The target is 2-iminobutanoate/2-iminopropanoate deaminase.

Target sequence: MTQRRVILSGSTFEEQIGYARAVVDGDRVYVSGTTGFDYTAMTISDDVVEQAEQCLRNIEAALAEAGCTFDDVVRVRYLLPDRADFEPCWPVLRRRFGTVRPAATMLECGLADPRMKIEIEVDARRTAG

Starting minibinder sequence: SRAEEMLDEIRERYEDADPDDLPINMGEPDVYPFFDEEDDRDYTLEVETFRNEKTGYLYVYYLLIYRGDDGRTETASLLLRYR

A model of the two together, with the target as the first chain:
Amino acid sequence: MTQRRVILSGSTFEEQIGYARAVVDGDRVYVSGTTGFDYTAMTISDDVVEQAEQCLRNIEAALAEAGCTFDDVVRVRYLLPDRADFEPCWPVLRRRFGTVRPAATMLECGLADPRMKIEIEVDARRTAG
Amino acid sequence: SRAEEMLDEIRERYEDADPDDLPINMGEPDVYPFFDEEDDRDYTLEVETFRNEKTGYLYVYYLLIYRGDDGRTETASLLLRYR
Repeated sequence: MTQRRVILSGSTFEEQIGYARAVVDGDRVYVSGTTGFDYTAMTISDDVVEQAEQCLRNIEAALAEAGCTFDDVVRVRYLLPDRADFEPCWPVLRRRFGTVRPAATMLECGLADPRMKIEIEVDARRTAG
Repeated sequence: SRAEEMLDEIRERYEDADPDDLPINMGEPDVYPFFDEEDDRDYTLEVETFRNEKTGYLYVYYLLIYRGDDGRTETASLLLRYR
């Protein structure tokens, strides 16, 4: 029997449209697109660098619930409404992805909330211990 | 955690630093390996100062890297903003 489980953040938005924070399917982990909202402080920064750091913190929490770290990430997608905001994030992104080097895509596209300057999506694969 | 305590101490010491004393080293972080006797653990602290040229904000990014109890690499980070 194939084990599939979902990781939920407790957001009512997850119930309204039927999505999960992350899906664990065997050794594969799919983390939903993640924005820079700080759910502890209930705030979002007006600067993309701070949003990117918060995205990565939120992703790290989801990966940890799946038994993963950033070393397990094999694919990353960056979604930004303004591509000029991408390069300012490079120091933050490099510190987390510079060693694992996932396959990457960057897209310039609108996001659901106009305050969001970056959204990050990762796929991971759990490595046998 | 011990790593978060170390970062809290860094924040307290440097959050009011004068931006003019923070030389940019984007792409070339300072790297400080050390052993913490309280935690009996090796750490690496990486420190990178950079500016978002679009907004003008100056940042210092502190990254602590260490091996967790399960042998996997763990990190803790602190991003400080200056004007």

All structures and binding outcomes described here are computed predictions, not experimental measurements.

## Mutant 1: Y57K

Y57K, in the binder's third strand, leaves the prediction essentially unchanged. The tyrosine rests against target D47, and the lysine keeps that contact while adding a salt bridge to target D46. Binder R81 loses its own bridge to D46, so the new charge pair may simply replace the old. The starting design remains the running best.

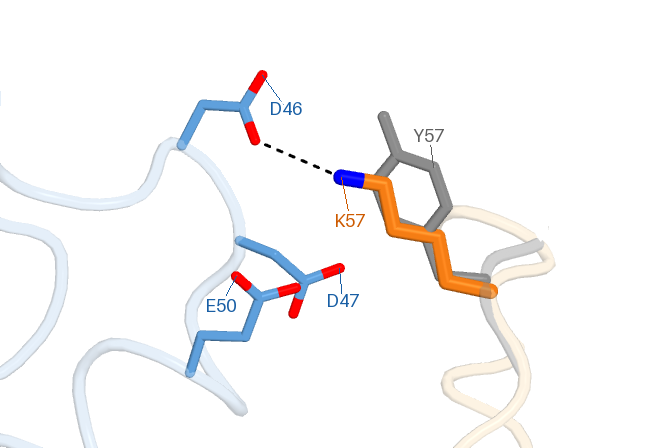
Binder Y57K near target D46, D47 and E50, with the old side chain in gray, the new one in orange and target residues in blue. The close-ups each come from a single predicted structure, whose polar contacts are dashed; the text follows the consensus of the predictions, so the two can differ.

## Mutant 2: Y59Q

The calculation disfavors Y59Q, also in the third strand. The tyrosine hydrogen-bonds to target D47 and E50 and lies against them and V49. Glutamine keeps the D47 bond and the V49 contact but loses E50, which suggests that a polar tip cannot replace the ring's broad surface.

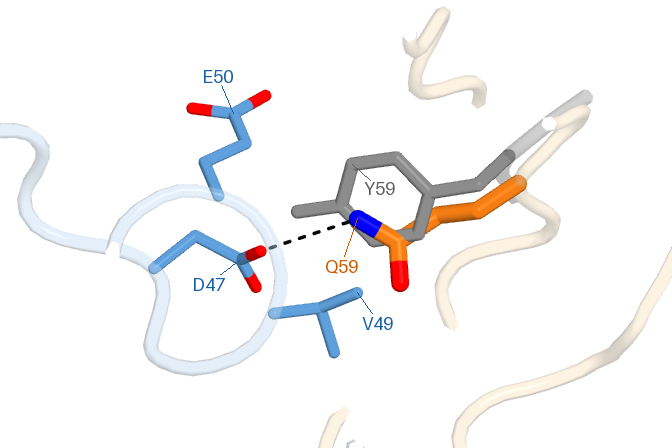
Binder Y59Q with target D47, V49 and E50.

## Mutant 3: E46Y

E46Y, in the second strand, is predicted to stabilize the complex and becomes the running best. The glutamate's salt bridge to target R95 is lost, but tyrosine still lies against that arginine. Aromatic rings can pair well with arginine, which may account for the gain.

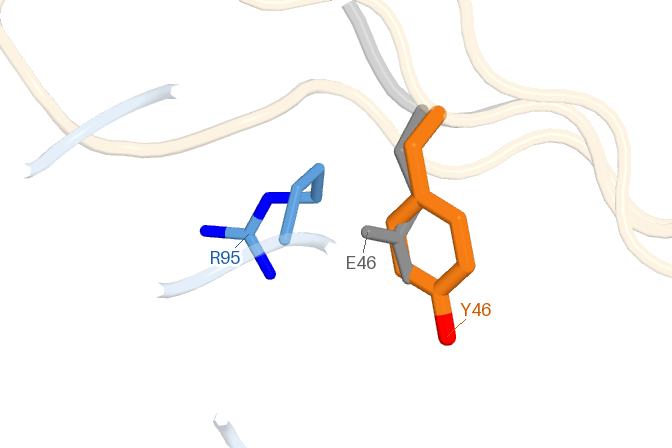
Binder E46Y beside target R95.

## Mutant 4: L78T

The fourth-strand substitution L78T comes out behind in the prediction and is dropped. Leucine and threonine each only graze target R57, so direct contact explains little. Binder T75 loses a hydrogen bond to target R96, hinting at an indirect effect along the strand.

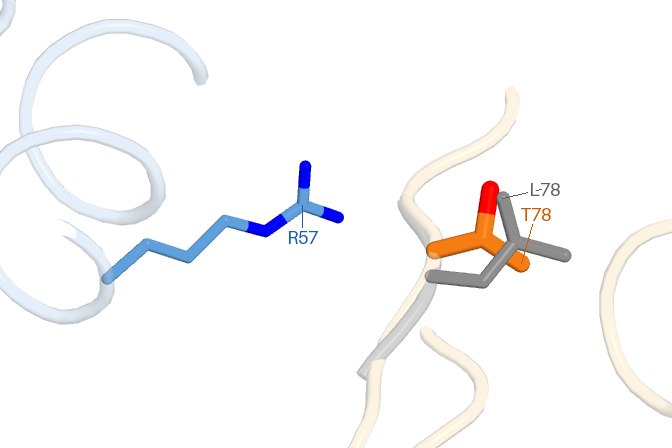
Binder L78T near target R57.

## Mutant 5: F50Y

F50Y, in the second strand, is predicted to destabilize the complex. Phenylalanine sits against the nonpolar target residues V49 and P91. Tyrosine keeps P91 and hydrogen-bonds to the backbone of target P88, but loses V49, while binder N52 loses its contacts with target D47 and V49. The new bond apparently does not repay these losses.

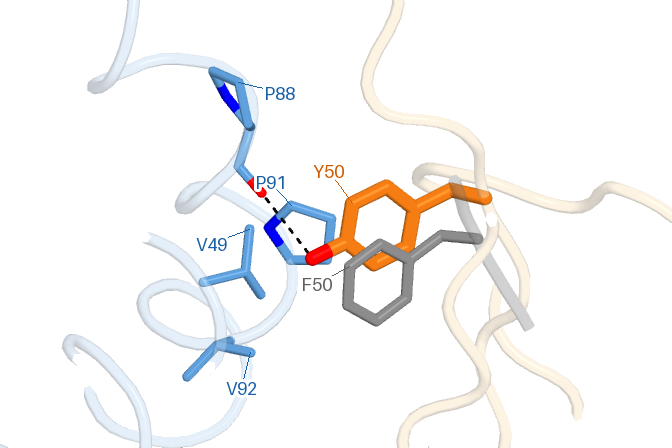
Binder F50Y with target V49, P88, P91 and V92.

## Mutant 6: T75S

The calculation neither favors nor disfavors T75S in the fourth strand, and threonine stays. Either side chain hydrogen-bonds to target E60 and R96, so the methyl group that distinguishes them seems dispensable.

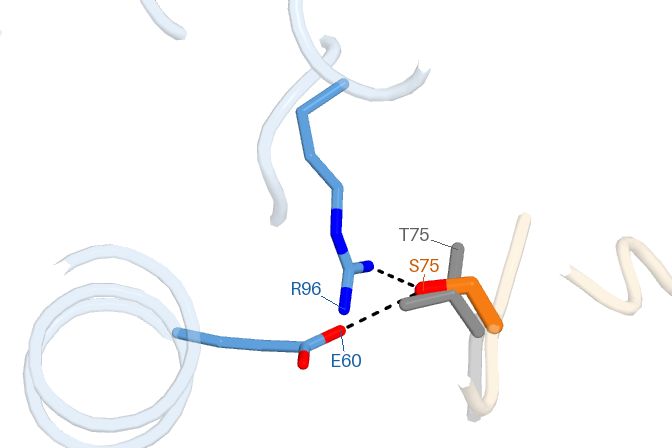
Binder T75S with target E60 and R96.

## Mutant 7: F50W

F50W comes out ahead in the prediction and joins E46Y in the running best. Tryptophan preserves the phenylalanine's contacts with target V49 and P91, extends to V92 and hydrogen-bonds to the P88 backbone. Tyrosine also makes that bond but gives up V49, so the advantage plausibly lies in the indole's ability to donate a hydrogen bond while covering more nonpolar surface. Binder M26 and E48 also gain contact with target P91.

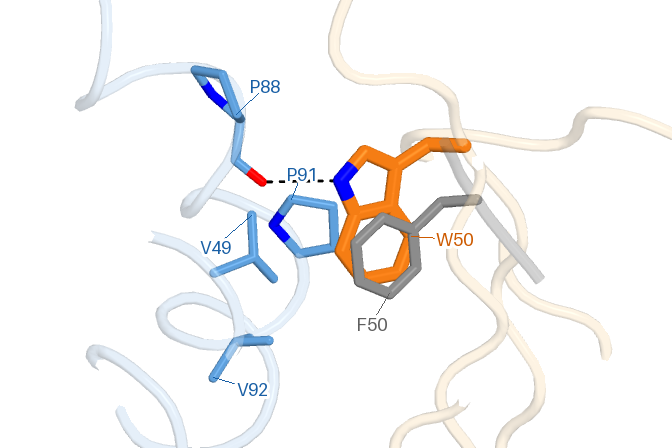
Binder F50W with target V49, P88, P91 and V92.

## Mutant 8: L63N

With L63N in the third strand, predicted stability is about the same, and leucine is retained. Asparagine lies against target R95 as leucine does, suggesting that this contact does not require a hydrophobic side chain.

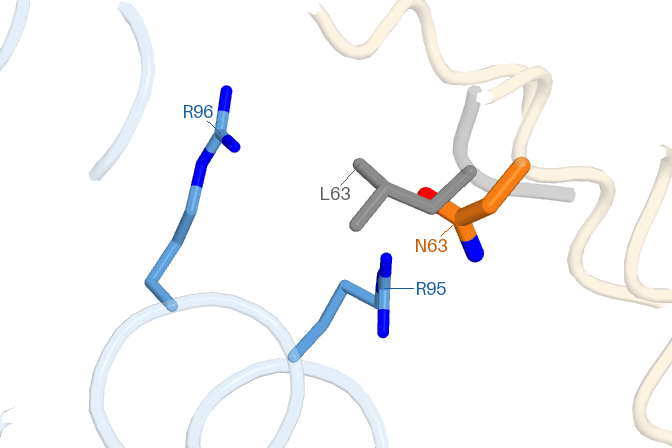
Binder L63N beside target R95 and R96.

## Mutant 9: F35Q

F35Q, in the first strand, comes out level with the running best and is not adopted. Neither side chain makes lasting contact with the target, consistent with a position outside the interface.

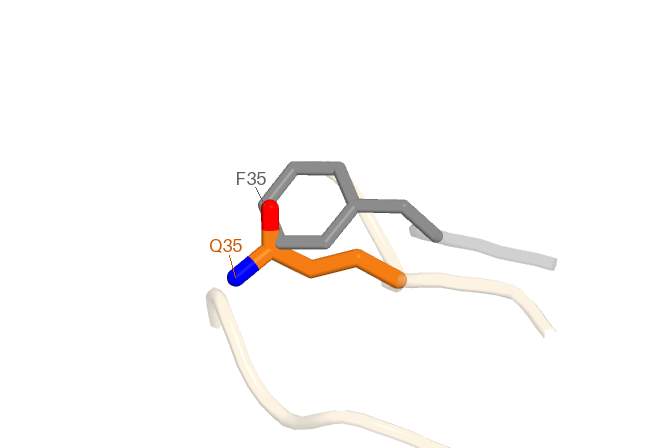
Binder F35Q, with no target residue close enough to be drawn.

## Mutant 10: S77H

S77H, in the fourth strand, is disfavored by the calculation. Serine hydrogen-bonds to target E53 and R57, with a backbone bond to R57 as well, whereas histidine keeps only E53. On the neighboring strand, binder Y61 loses its hydrogen bonds to target E53 and R96. The bulkier ring probably disrupts a closely fitted polar network.

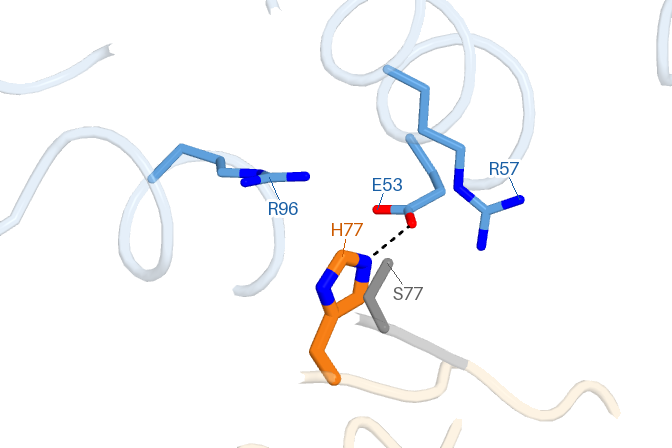
Binder S77H with target E53, R57 and R96.

## Mutant 11: Y46E

The calculation favors Y46E, which restores the starting glutamate and gives a running best that carries only F50W. The tyrosine lies against target R95, while the glutamate has no persistent target partner. Binder Y61 and T75, however, gain hydrogen bonds to R95, so removing the ring may free the arginine for these partners. Since tyrosine is favored alongside binder F50 and glutamate alongside W50, the preference at position 46 appears to depend on its surroundings.

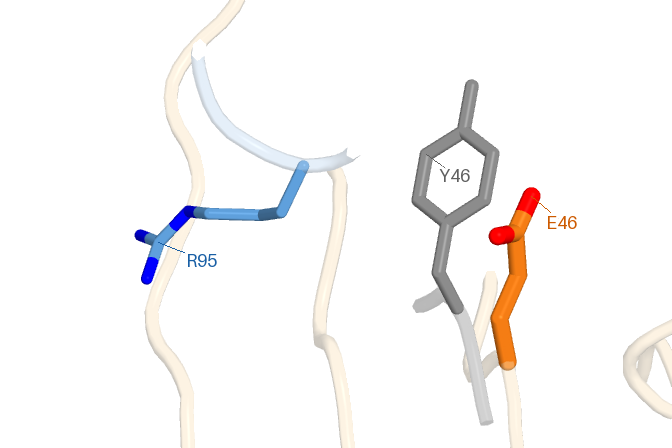
Binder Y46E near target R95.

## Mutant 12: M26E

The loop substitution M26E is predicted to destabilize the complex and is discarded. Methionine rests on target E87 and P91, and glutamate holds neither contact. A likely cause is that the carboxylate is repelled by E87 and poorly matched to the nonpolar proline.

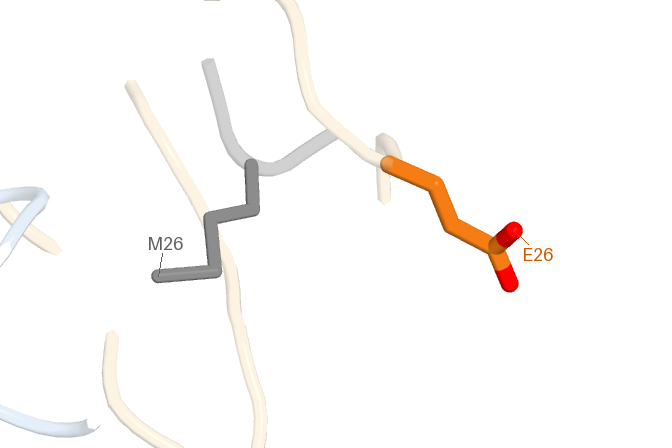
Binder M26E, with the old binder overlaid on the new pose and no target residue close enough to be drawn.

## Mutant 13: M26Y

M26Y makes no appreciable difference to the prediction, so methionine stays. Tyrosine maintains the contact with target P91 and meets target E87 through a hydrogen bond to its backbone. Taken with M26E, this suggests that the position accepts different uncharged side chains able to cover the proline.

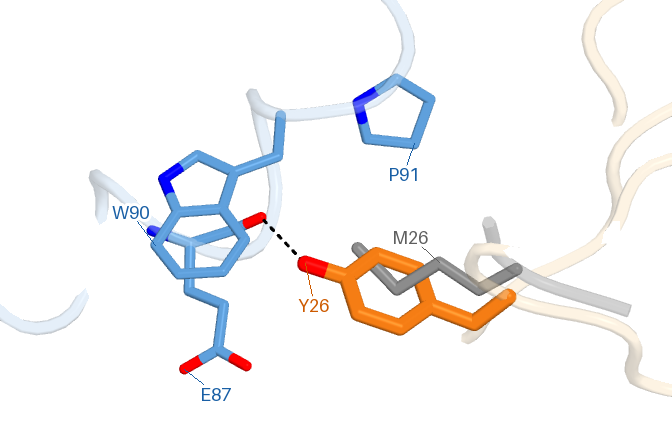
Binder M26Y with target E87, W90 and P91.

## Mutant 14: K54N

K54N, in the loop between the second and third strands, comes out behind in the prediction. Lysine forms salt bridges with target D82 and D85, which asparagine exchanges for a hydrogen bond to the backbone of target A84. A short, neutral amide seems a poor replacement for a positive charge at this acidic patch.

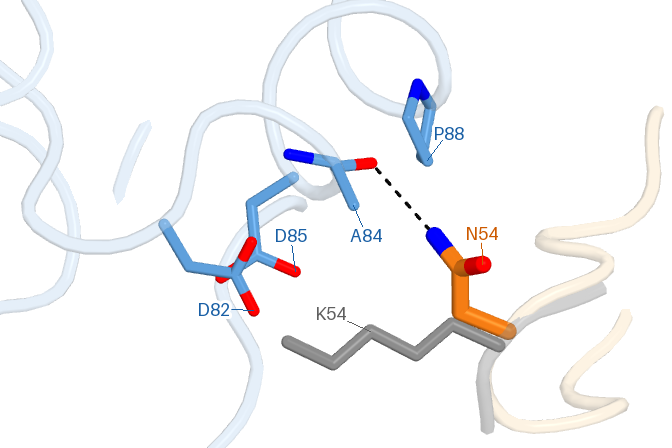
Binder K54N with target D82, A84, D85 and P88.

## Mutant 15: T75N

The calculation disfavors T75N. In the running best, threonine now hydrogen-bonds to target R95 and also makes a backbone bond with it. Asparagine still bonds to R95 but loses the backbone interaction. Given the neutral result for serine in an earlier background, a short hydroxyl side chain may fit this stretch of strand better than an amide.

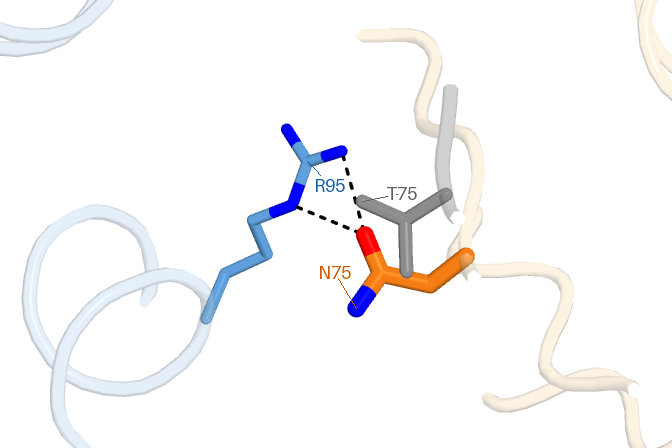
Binder T75N beside target R95.

## Mutant 16: L63W

L63W is predicted neither to stabilize nor to destabilize the complex and is not carried forward. Tryptophan extends the leucine's contact with target R95 to R96, and binder E46 regains its salt bridge to R95. Binder Y61 and T75 lose hydrogen bonds to the same arginine, so gains and losses may cancel.

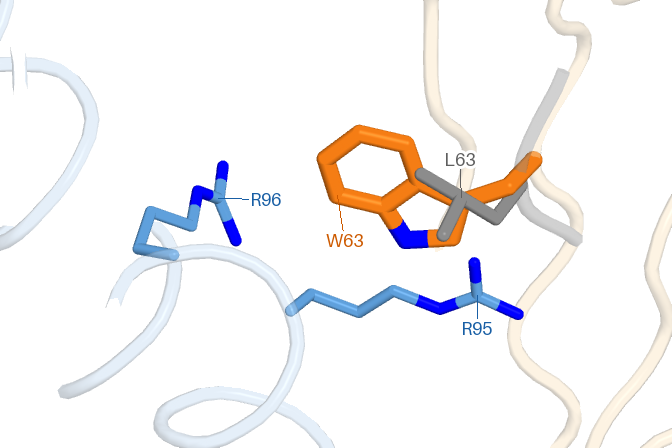
Binder L63W with target R95 and R96.

## Mutant 17: S1G

At the binder's N-terminus, S1G comes out behind in the prediction. Neither residue engages the target consistently, and the contacts do not explain the result.

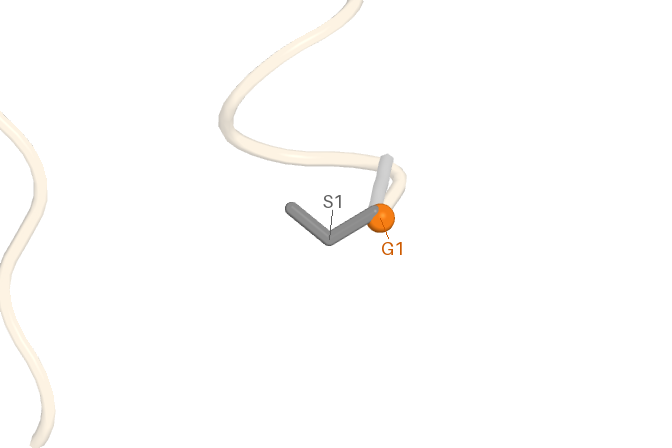
Binder S1G, with no target residue near enough to be shown.

## Mutant 18: Y61Q

Y61Q, in the third strand, is predicted to destabilize the complex. Tyrosine spans target E53, V92 and R95 and hydrogen-bonds to E53 and R95. Glutamine keeps R95 and bonds to the backbone of target P91, but loses E53 and V92. Binder S77 also loses its hydrogen bond to target E53 and its backbone bond with R57. The ring's reach probably helps tie these parts of the site together.

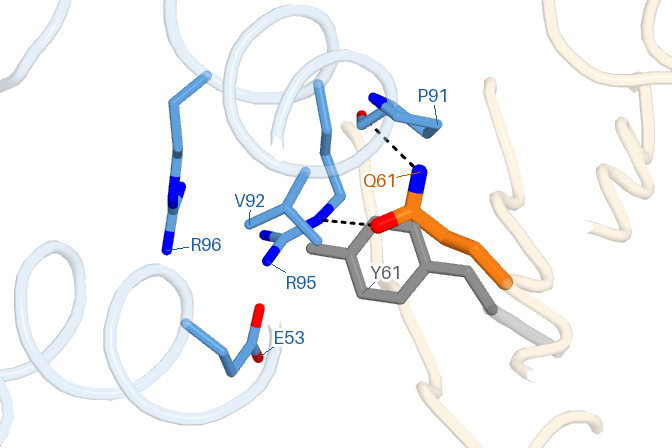
Binder Y61Q with target E53, P91, V92, R95 and R96.

## Mutant 19: N52M

N52M, in the second strand, ties with the running best in the prediction, and asparagine is kept. Asparagine touches target P88, while methionine also reaches target V48 and D85. The wider contact brings no computed benefit, for reasons that are not evident.

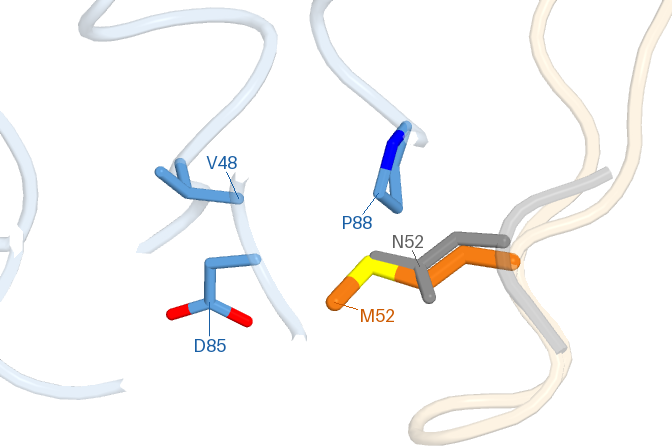
Binder N52M with target V48, D85 and P88.

## Final design

The best design overall is mutant 11, which comes out far ahead of the starting design in the prediction and has a confidently modelled interface. Because position 46 returns to glutamate, F50W is its only net substitution.

Final sequence: SRAEEMLDEIRERYEDADPDDLPINMGEPDVYPFFDEEDDRDYTLEVETWRNEKTGYLYVYYLLIYRGDDGRTETASLLLRYR

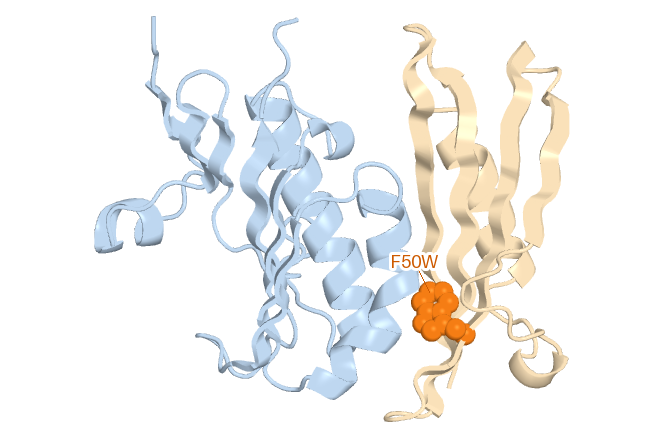
The final complex, with the target in pale blue, the binder in pale orange and the side chain changed by F50W as orange spheres.

## What the predictions favor

The predictions favor a binder sheet that lays aromatic side chains across the target's helices. Tryptophan is the preferred residue tested at binder position 50, where it covers target P91 and bonds to the P88 backbone. Tyrosine is favored over glutamine at binder position 59, facing target D47 and V49, and at position 61, spanning target E53, V92 and R95.

Around these rings, the calculation prefers a positive charge at binder position 54 for target D82 and D85, and an uncharged residue such as methionine or tyrosine at position 26 for target P91. Small hydroxyl side chains suit binder positions 75 and 77, which together bond to target E53, R57 and R95. Binder E48 and R81 form salt bridges with target R94 and with target D46 and E50, respectively, although no mutant tests them. Binder positions 35, 52, 57 and 63 tolerate the substitutions tried, and position 46 is best judged together with position 50.

The changes to avoid in the binder, on these predictions, are tyrosine at 50, glutamine at 59 or 61, a negative charge at 26, loss of the charge at 54, and the larger asparagine and histidine at 75 and 77, respectively. L78T and S1G are also disfavored, despite making little or no contact with the target.